User: The target is an iron-sulfur cluster biosynthesis family protein from Pseudomonadota, and the binder is a nanobody, numbered sequentially.

Target sequence: MNNAKLVIPNCNEFMSIYGFDCEIDDAIQTVKFVNGDERVTLSFDLTVNSVRFLFYRKDCIVVDLYLEGLSELYLDENGNYLSFKFSNGLHILIKLYPQINITGTTLL

Starting nanobody: QVQLVETGGGLVQPGGSLRLSCTASGFTFSESLMNWVRQAPGKGLEWLSSIRGGSGETLYADSVKGRFTISRDNAKNTLYLQMNSLQPDDTAVYFCAKPRVVSSSRVKLYWGQGTQVTVSS

Predicted starting complex, target first:
Amino acid sequence: MNNAKLVIPNCNEFMSIYGFDCEIDDAIQTVKFVNGDERVTLSFDLTVNSVRFLFYRKDCIVVDLYLEGLSELYLDENGNYLSFKFSNGLHILIKLYPQINITGTTLL
Amino acid sequence: QVQLVETGGGLVQPGGSLRLSCTASGFTFSESLMNWVRQAPGKGLEWLSSIRGGSGETLYADSVKGRFTISRDNAKNTLYLQMNSLQPDDTAVYFCAKPRVVSSSRVKLYWGQGTQVTVSS
């Protein structure tokens, strides 16, 4: 039952767990998190299962990833991390505390 | 078991102030993002403010920004909402809320019994 279809949380749901600034524009849901001089922007295209990750440190791009095939999204109900599973076997983990950290796992 | 108990509501005149409290148990309060939400008569639930665990970063709905202040005391497992410049349309039942992930990405809220705030002359 719980795995029948990927569900992207709406802005209210994201804000309730993570306190991210969130908006929807033209079917793109963008969630922004800031921790000191680091920030992460997640852009979900709600018409296809794609996500863009932008990570900045001191206004310099450190990560810019656009990935299709998002199959599962895992929320941490304490708001400390999110993880993403893609159809090609890639996992992305975003830790938000104590510092922002984005890691990928090679499962292929 | 998660428990949330809101207190501090009451009757107040327009322009007045109230401070709400929420006592929490059954989870690691200091790590949890906590929320204030309200439900006015005949309306749906409205999110007002959040405060993170750890960093203590806060976020506010535009309707309350500048008037309401969320805070927490992790030693007392207590969440607060300071409400200033209250207006009649702030009349509602106020709840503190803790999110729960019920499947990988579905979110539901735990909330307490609520506390009534009535702003009337």

Expert: All structures and binding changes discussed here are computed by a model that assesses predicted interfaces, and none is measured.

User: Where does a candidate with L59->E and S105->I land relative to the starting design?

Expert: Below it, in the predictions. The mutations put a negative charge in CDR2 and a branched hydrophobic side chain in CDR3. Neither design has a reliable pose, so contacts cannot explain the drop.

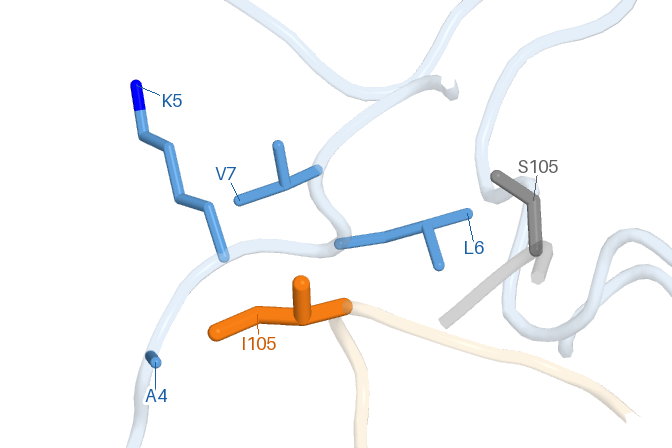
S105->I near target A4, K5, L6 and V7, with the old binder laid onto the new pose, the old side chain gray, the new one orange and target residues blue. Each close-up shows one of several predicted models, with close polar atoms joined by dashes; the discussion ignores those that don't recur across predictions.

User: Does V107->Y bind more tightly or more loosely than the start?

Expert: More loosely, as modelled. A small CDR3 side chain becomes a large aromatic one, but the binder's placement is uncertain with either.

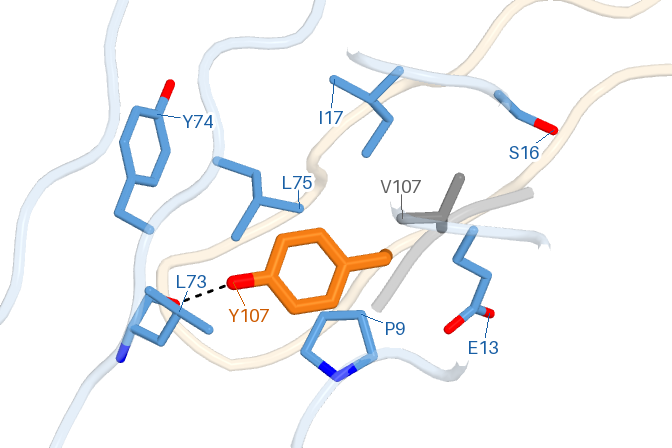
V107->Y with target P9, E13, I17 and L75.

User: Would V107->F compromise the binder's hold?

Expert: Yes, it is predicted to hold less well than the start. There is again no dependable pose, though two losses with aromatic rings suggest that bulk is the problem.

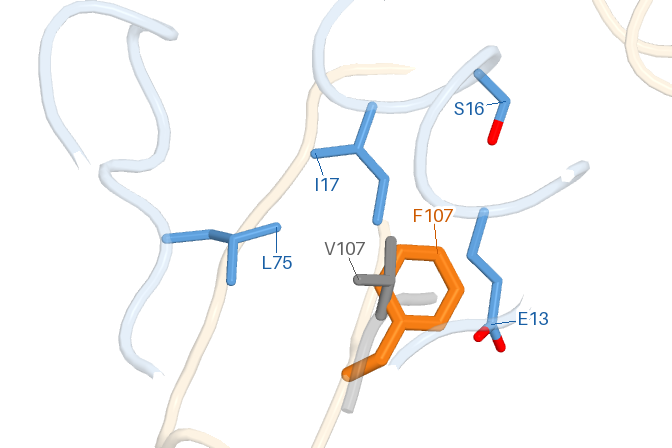
V107->F beside target E13, S16, I17 and L75.

User: Imagine the start with only P99->K and L109->Y. How would its affinity compare?

Expert: Predicted affinity is lower. Both CDR3 side chains grow and one gains a charge, but without a trustworthy pose the cause stays open. The start remains the best design so far.

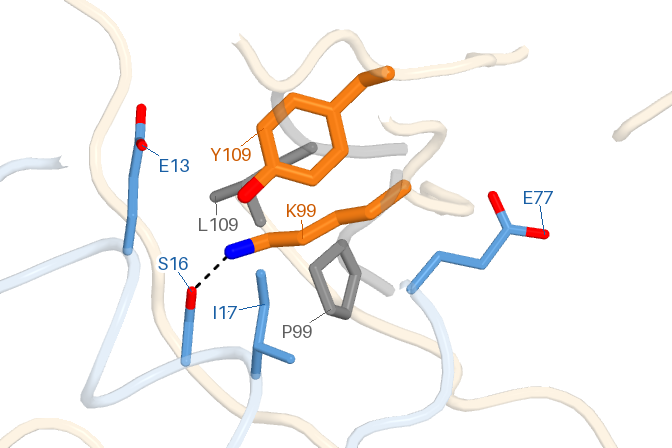
P99->K and L109->Y with target E13, S16, I17 and E77.

User: Where does P99->A land?

Expert: Above the start in predicted binding, so it carries forward. The binder now has a well-defined pose, with its A99 resting against S16 and I17 in a target helix. A compact side chain plausibly suits that spot, but there are no reliable earlier contacts to show why alanine helps.

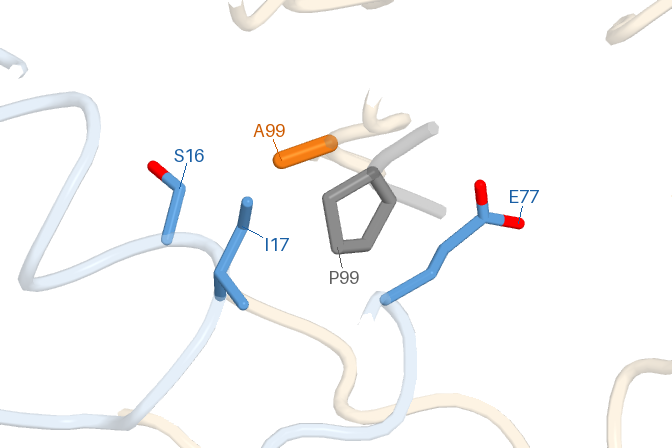
P99->A near target S16, I17 and E77.

User: Does adding S104->R and L109->I make binding tighter or looser?

Expert: Tighter, by prediction, and both mutations are kept. Like the serine, binder R104 lies against target Y74 and forms a backbone-to-backbone hydrogen bond with target L75, but it also reaches target E72 for a salt bridge. Binder L109 only grazes target S16, whereas I109 sits against both E13 and S16. Binder S105 also gains contact with target P9. The charge pairing, the closer fit to the helix, or both could be responsible.

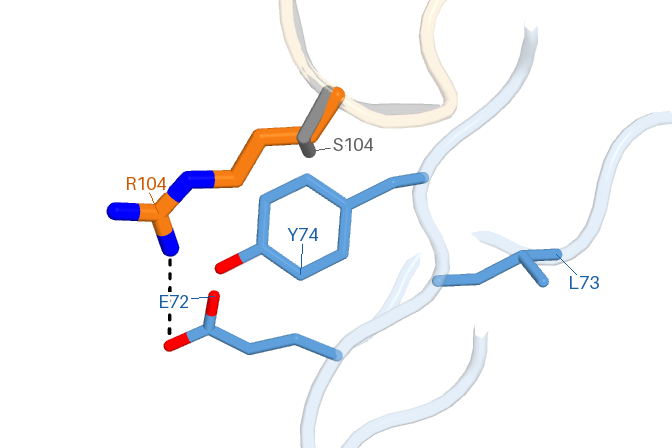
S104->R alongside target E72, L73 and Y74.

User: Would A99->V, R100->E and R104->T together weaken the hold?

Expert: Yes, the predicted loss is large, and the pose becomes uncertain. In the best design so far, binder R100 and R104 form salt bridges with target E77 and E72. This candidate removes both arginines and may set an acid against E77. Valine might also crowd target S16 and I17, though the three effects cannot be separated.

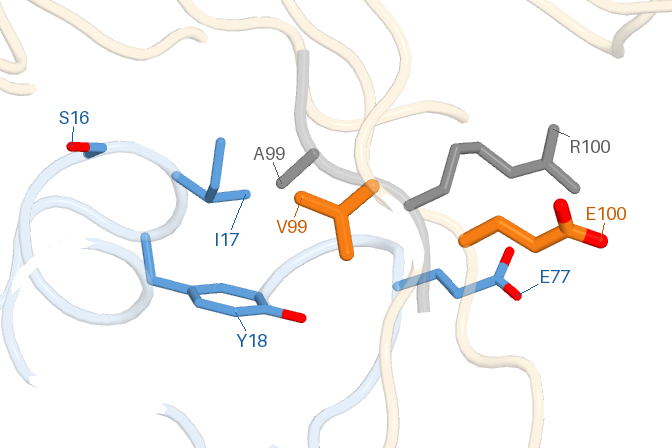
A99->V and R100->E with target S16, I17, Y18 and E77.

User: Suppose the best design so far takes R100->Y, S105->V and V107->R. What happens to affinity?

Expert: It is expected to fall sharply, and no clear pose emerges. The binder gives up the R100 charge that pairs with target E77 and the S105 hydroxyl that bonds to the backbone of target V7. Its V107, which lies against target E13 and I17, becomes long and charged. Any of these could contribute.

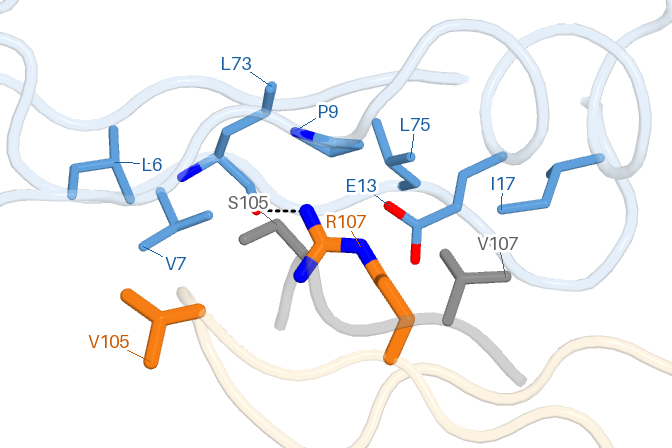
V107->R and S105->V among target V7, P9, E13, I17 and L73.

User: Where does A99->P stand against the best design so far?

Expert: About level in the predictions, so alanine stays. Proline touches the same target residues, S16 and I17, while the salt bridge from binder R100 to target E77 disappears at no evident net cost. Alanine's earlier advantage seems to depend on the rest of the loop.

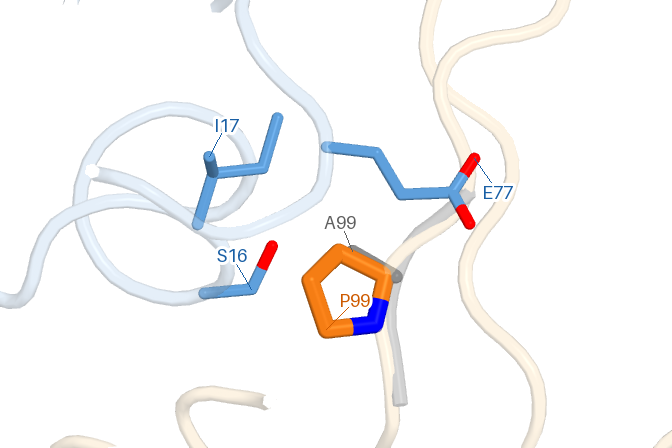
A99->P next to target S16, I17 and E77.

User: Is binding tighter or looser with S105->T and I109->T?

Expert: Much looser, according to the model. Binder T105 keeps the hydrogen bond to the backbone of target V7, but loses serine's backbone pairing with target L73 and its contact with L75. The extra methyl group may hold the loop off that strand. Binder T109 gains a hydrogen bond to target S16 but no longer touches E13. The salt bridge from binder K98 to target E77 also goes, as does the contact of binder R106 with target V7. Neither mutation can be blamed individually.

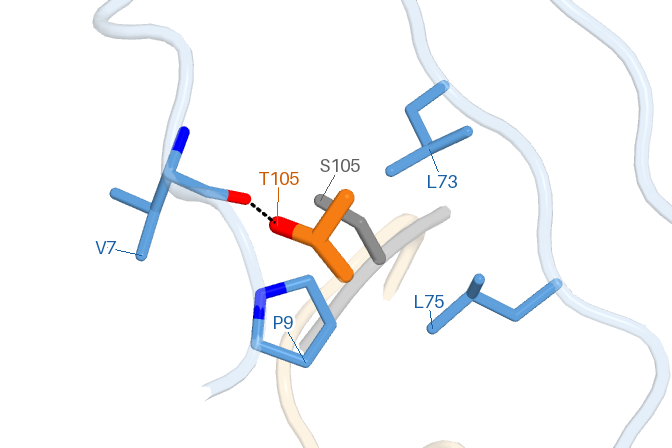
S105->T with target V7, P9, L73 and L75.

User: Is V107->K likely to compromise the hold?

Expert: Yes, severely, in the prediction. Binder V107 nestles against target E13 and I17, and with lysine the binder cannot be placed reliably. Although E13 might seem to invite a positive charge, the site appears to prefer a short nonpolar group.

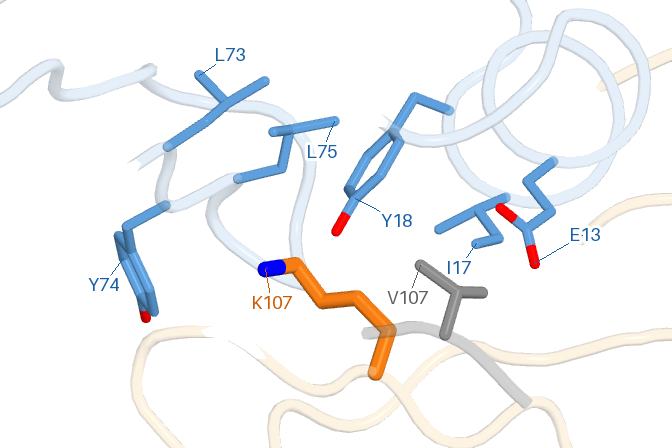
V107->K near target E13, I17, Y18 and L75.

User: Picture the best design so far with just V107->F. How does its affinity compare?

Expert: Computed affinity is far lower, again without a dependable pose. Phenylalanine is hydrophobic like valine, but probably too large for the space beside target E13 and I17. That agrees with its effect on the starting design.

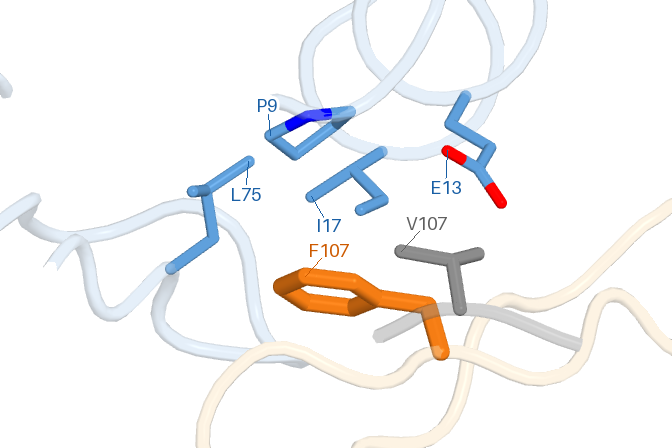
V107->F among target P9, E13, I17 and L75.

User: Where does a candidate with S55->V, E57->A and A99->P land?

Expert: Far above the best design so far in predicted binding, and all three mutations carry forward. In CDR2, S55 touches target Y97, while V55 has no consistent partner. Binder A57 now rests on Y97, which the glutamate only brushes. Binder R52 gains a hydrogen bond to the backbone of target N78, and binder W47 meets target G19. Binder L33 shifts from target I17 and Y18 to N78, and binder R100 stops resting on target E77.

Proline keeps alanine's contacts with target S16 and I17 and makes little difference alone, so the gain probably involves the CDR2 pair. A small, uncharged residue at 57 may let that loop settle closer.

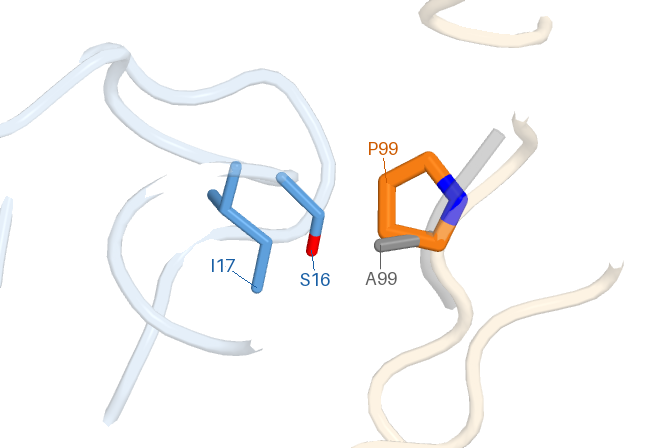
A99->P against target S16 and I17.

User: Does N35->I in the binder tighten or loosen binding?

Expert: It loosens predicted binding greatly. This CDR1 asparagine touches target S16 and hydrogen-bonds to its backbone. Isoleucine keeps the contact but cannot make the bond, which likely explains much of the loss. Elsewhere, binder L33 regains target I17, and binder I109 loses target N12.

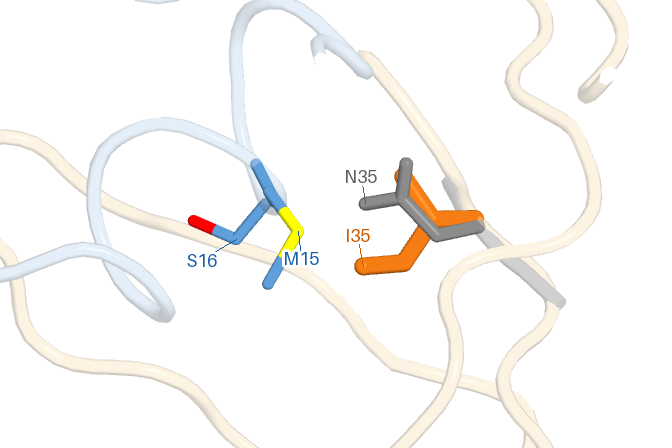
Binder N35->I beside target M15 and S16.

User: Would R104->S with R106->K weaken the hold?

Expert: Yes, a weaker hold is expected. Binder S104 keeps the contacts with target Y74 and L75 and adds a hydrogen bond to the backbone of target L73, while binder L33 picks up target I17. However, binder K106 has no lasting contact, whereas R106 lies against target V7. That loss may outweigh the additions, though neither mutation is isolated.

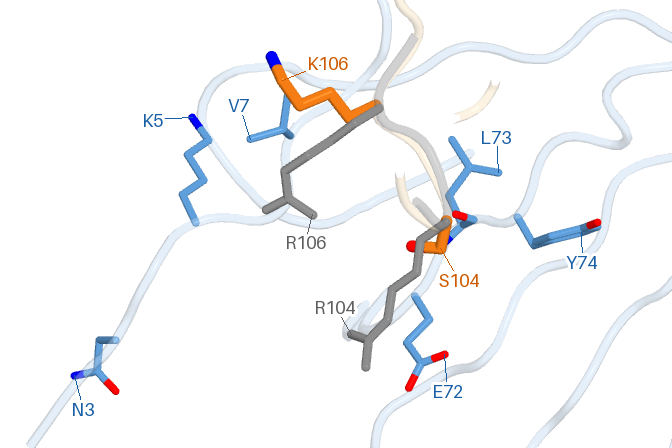
R104->S and R106->K with target K5, V7, E72, L73 and Y74.

User: Imagine L33->I, G53->A and R106->D on the best design so far. How would affinity compare?

Expert: It is predicted to be much lower, with no reliable pose. Before the mutations, binder L33 touches target N78, the backbone of binder G53 hydrogen-bonds to that same residue, and binder R106 rests on target V7. Different branching at 33 or a methyl at 53 could disturb the fit around N78, and aspartate may be too short to reach V7. Their shares are unknown.

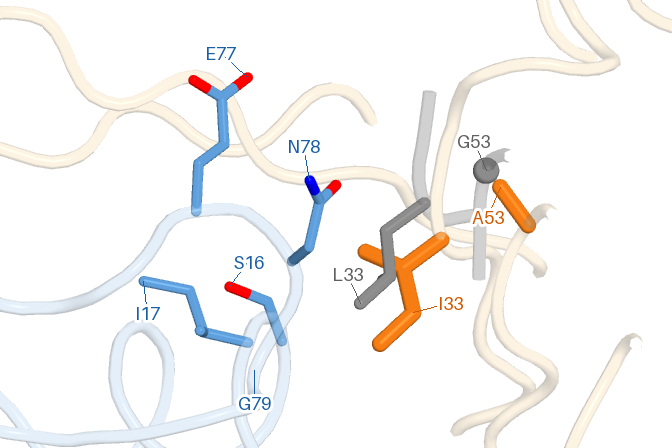
L33->I and G53->A near target I17, E77, N78 and G79.

User: Which design is best overall?

Expert: The one carrying S55->V, E57->A, S104->R and L109->I, with position 99 back at proline. Its predicted binding is far better than the start's, and its interface is modelled with confidence.

Its sequence: QVQLVETGGGLVQPGGSLRLSCTASGFTFSESLMNWVRQAPGKGLEWLSSIRGGVGATLYADSVKGRFTISRDNAKNTLYLQMNSLQPDDTAVYFCAKPRVVSRSRVKIYWGQGTQVTVSS

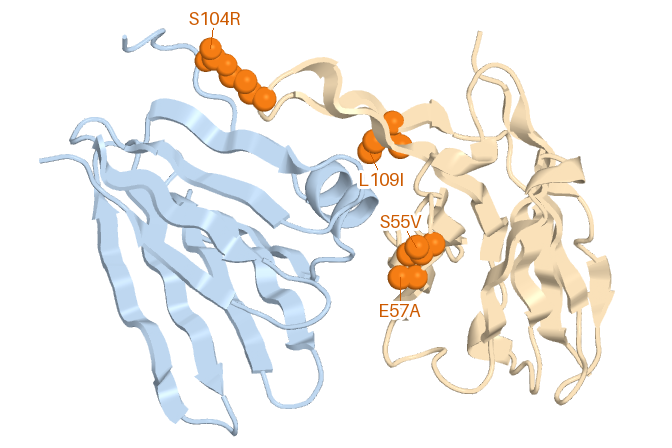
The whole final complex, with the target pale blue, the binder pale orange and side chains that differ from the start as orange spheres.

User: What does this target want from a binder?

Expert: The predictions favor a CDR3 that pairs its backbone with the target strand at L73 and L75, through binder S105 and R104. Serine at 105 also offers a small hydroxyl to the backbone of target V7. The long arginines at 104 and 106 lie against target Y74 and V7, though the salt bridge to target E72 is absent from the final design.

Against the target helix, they favor compact nonpolar side chains: proline or alanine at 99, valine at 107 and isoleucine at 109. Binder N35 adds a hydrogen bond to the backbone of target S16, and framework V37 and W47 cover target M15. Around target N78, the favored design uses binder L33 for packing and R52 and G53 for hydrogen bonds, with a small A57 against target Y97.

The predictions argue most clearly against aromatic residues or lysine at binder position 107 and isoleucine at 35. Branched replacements for S105 and changes to R106 also fare poorly, though only ever alongside other mutations.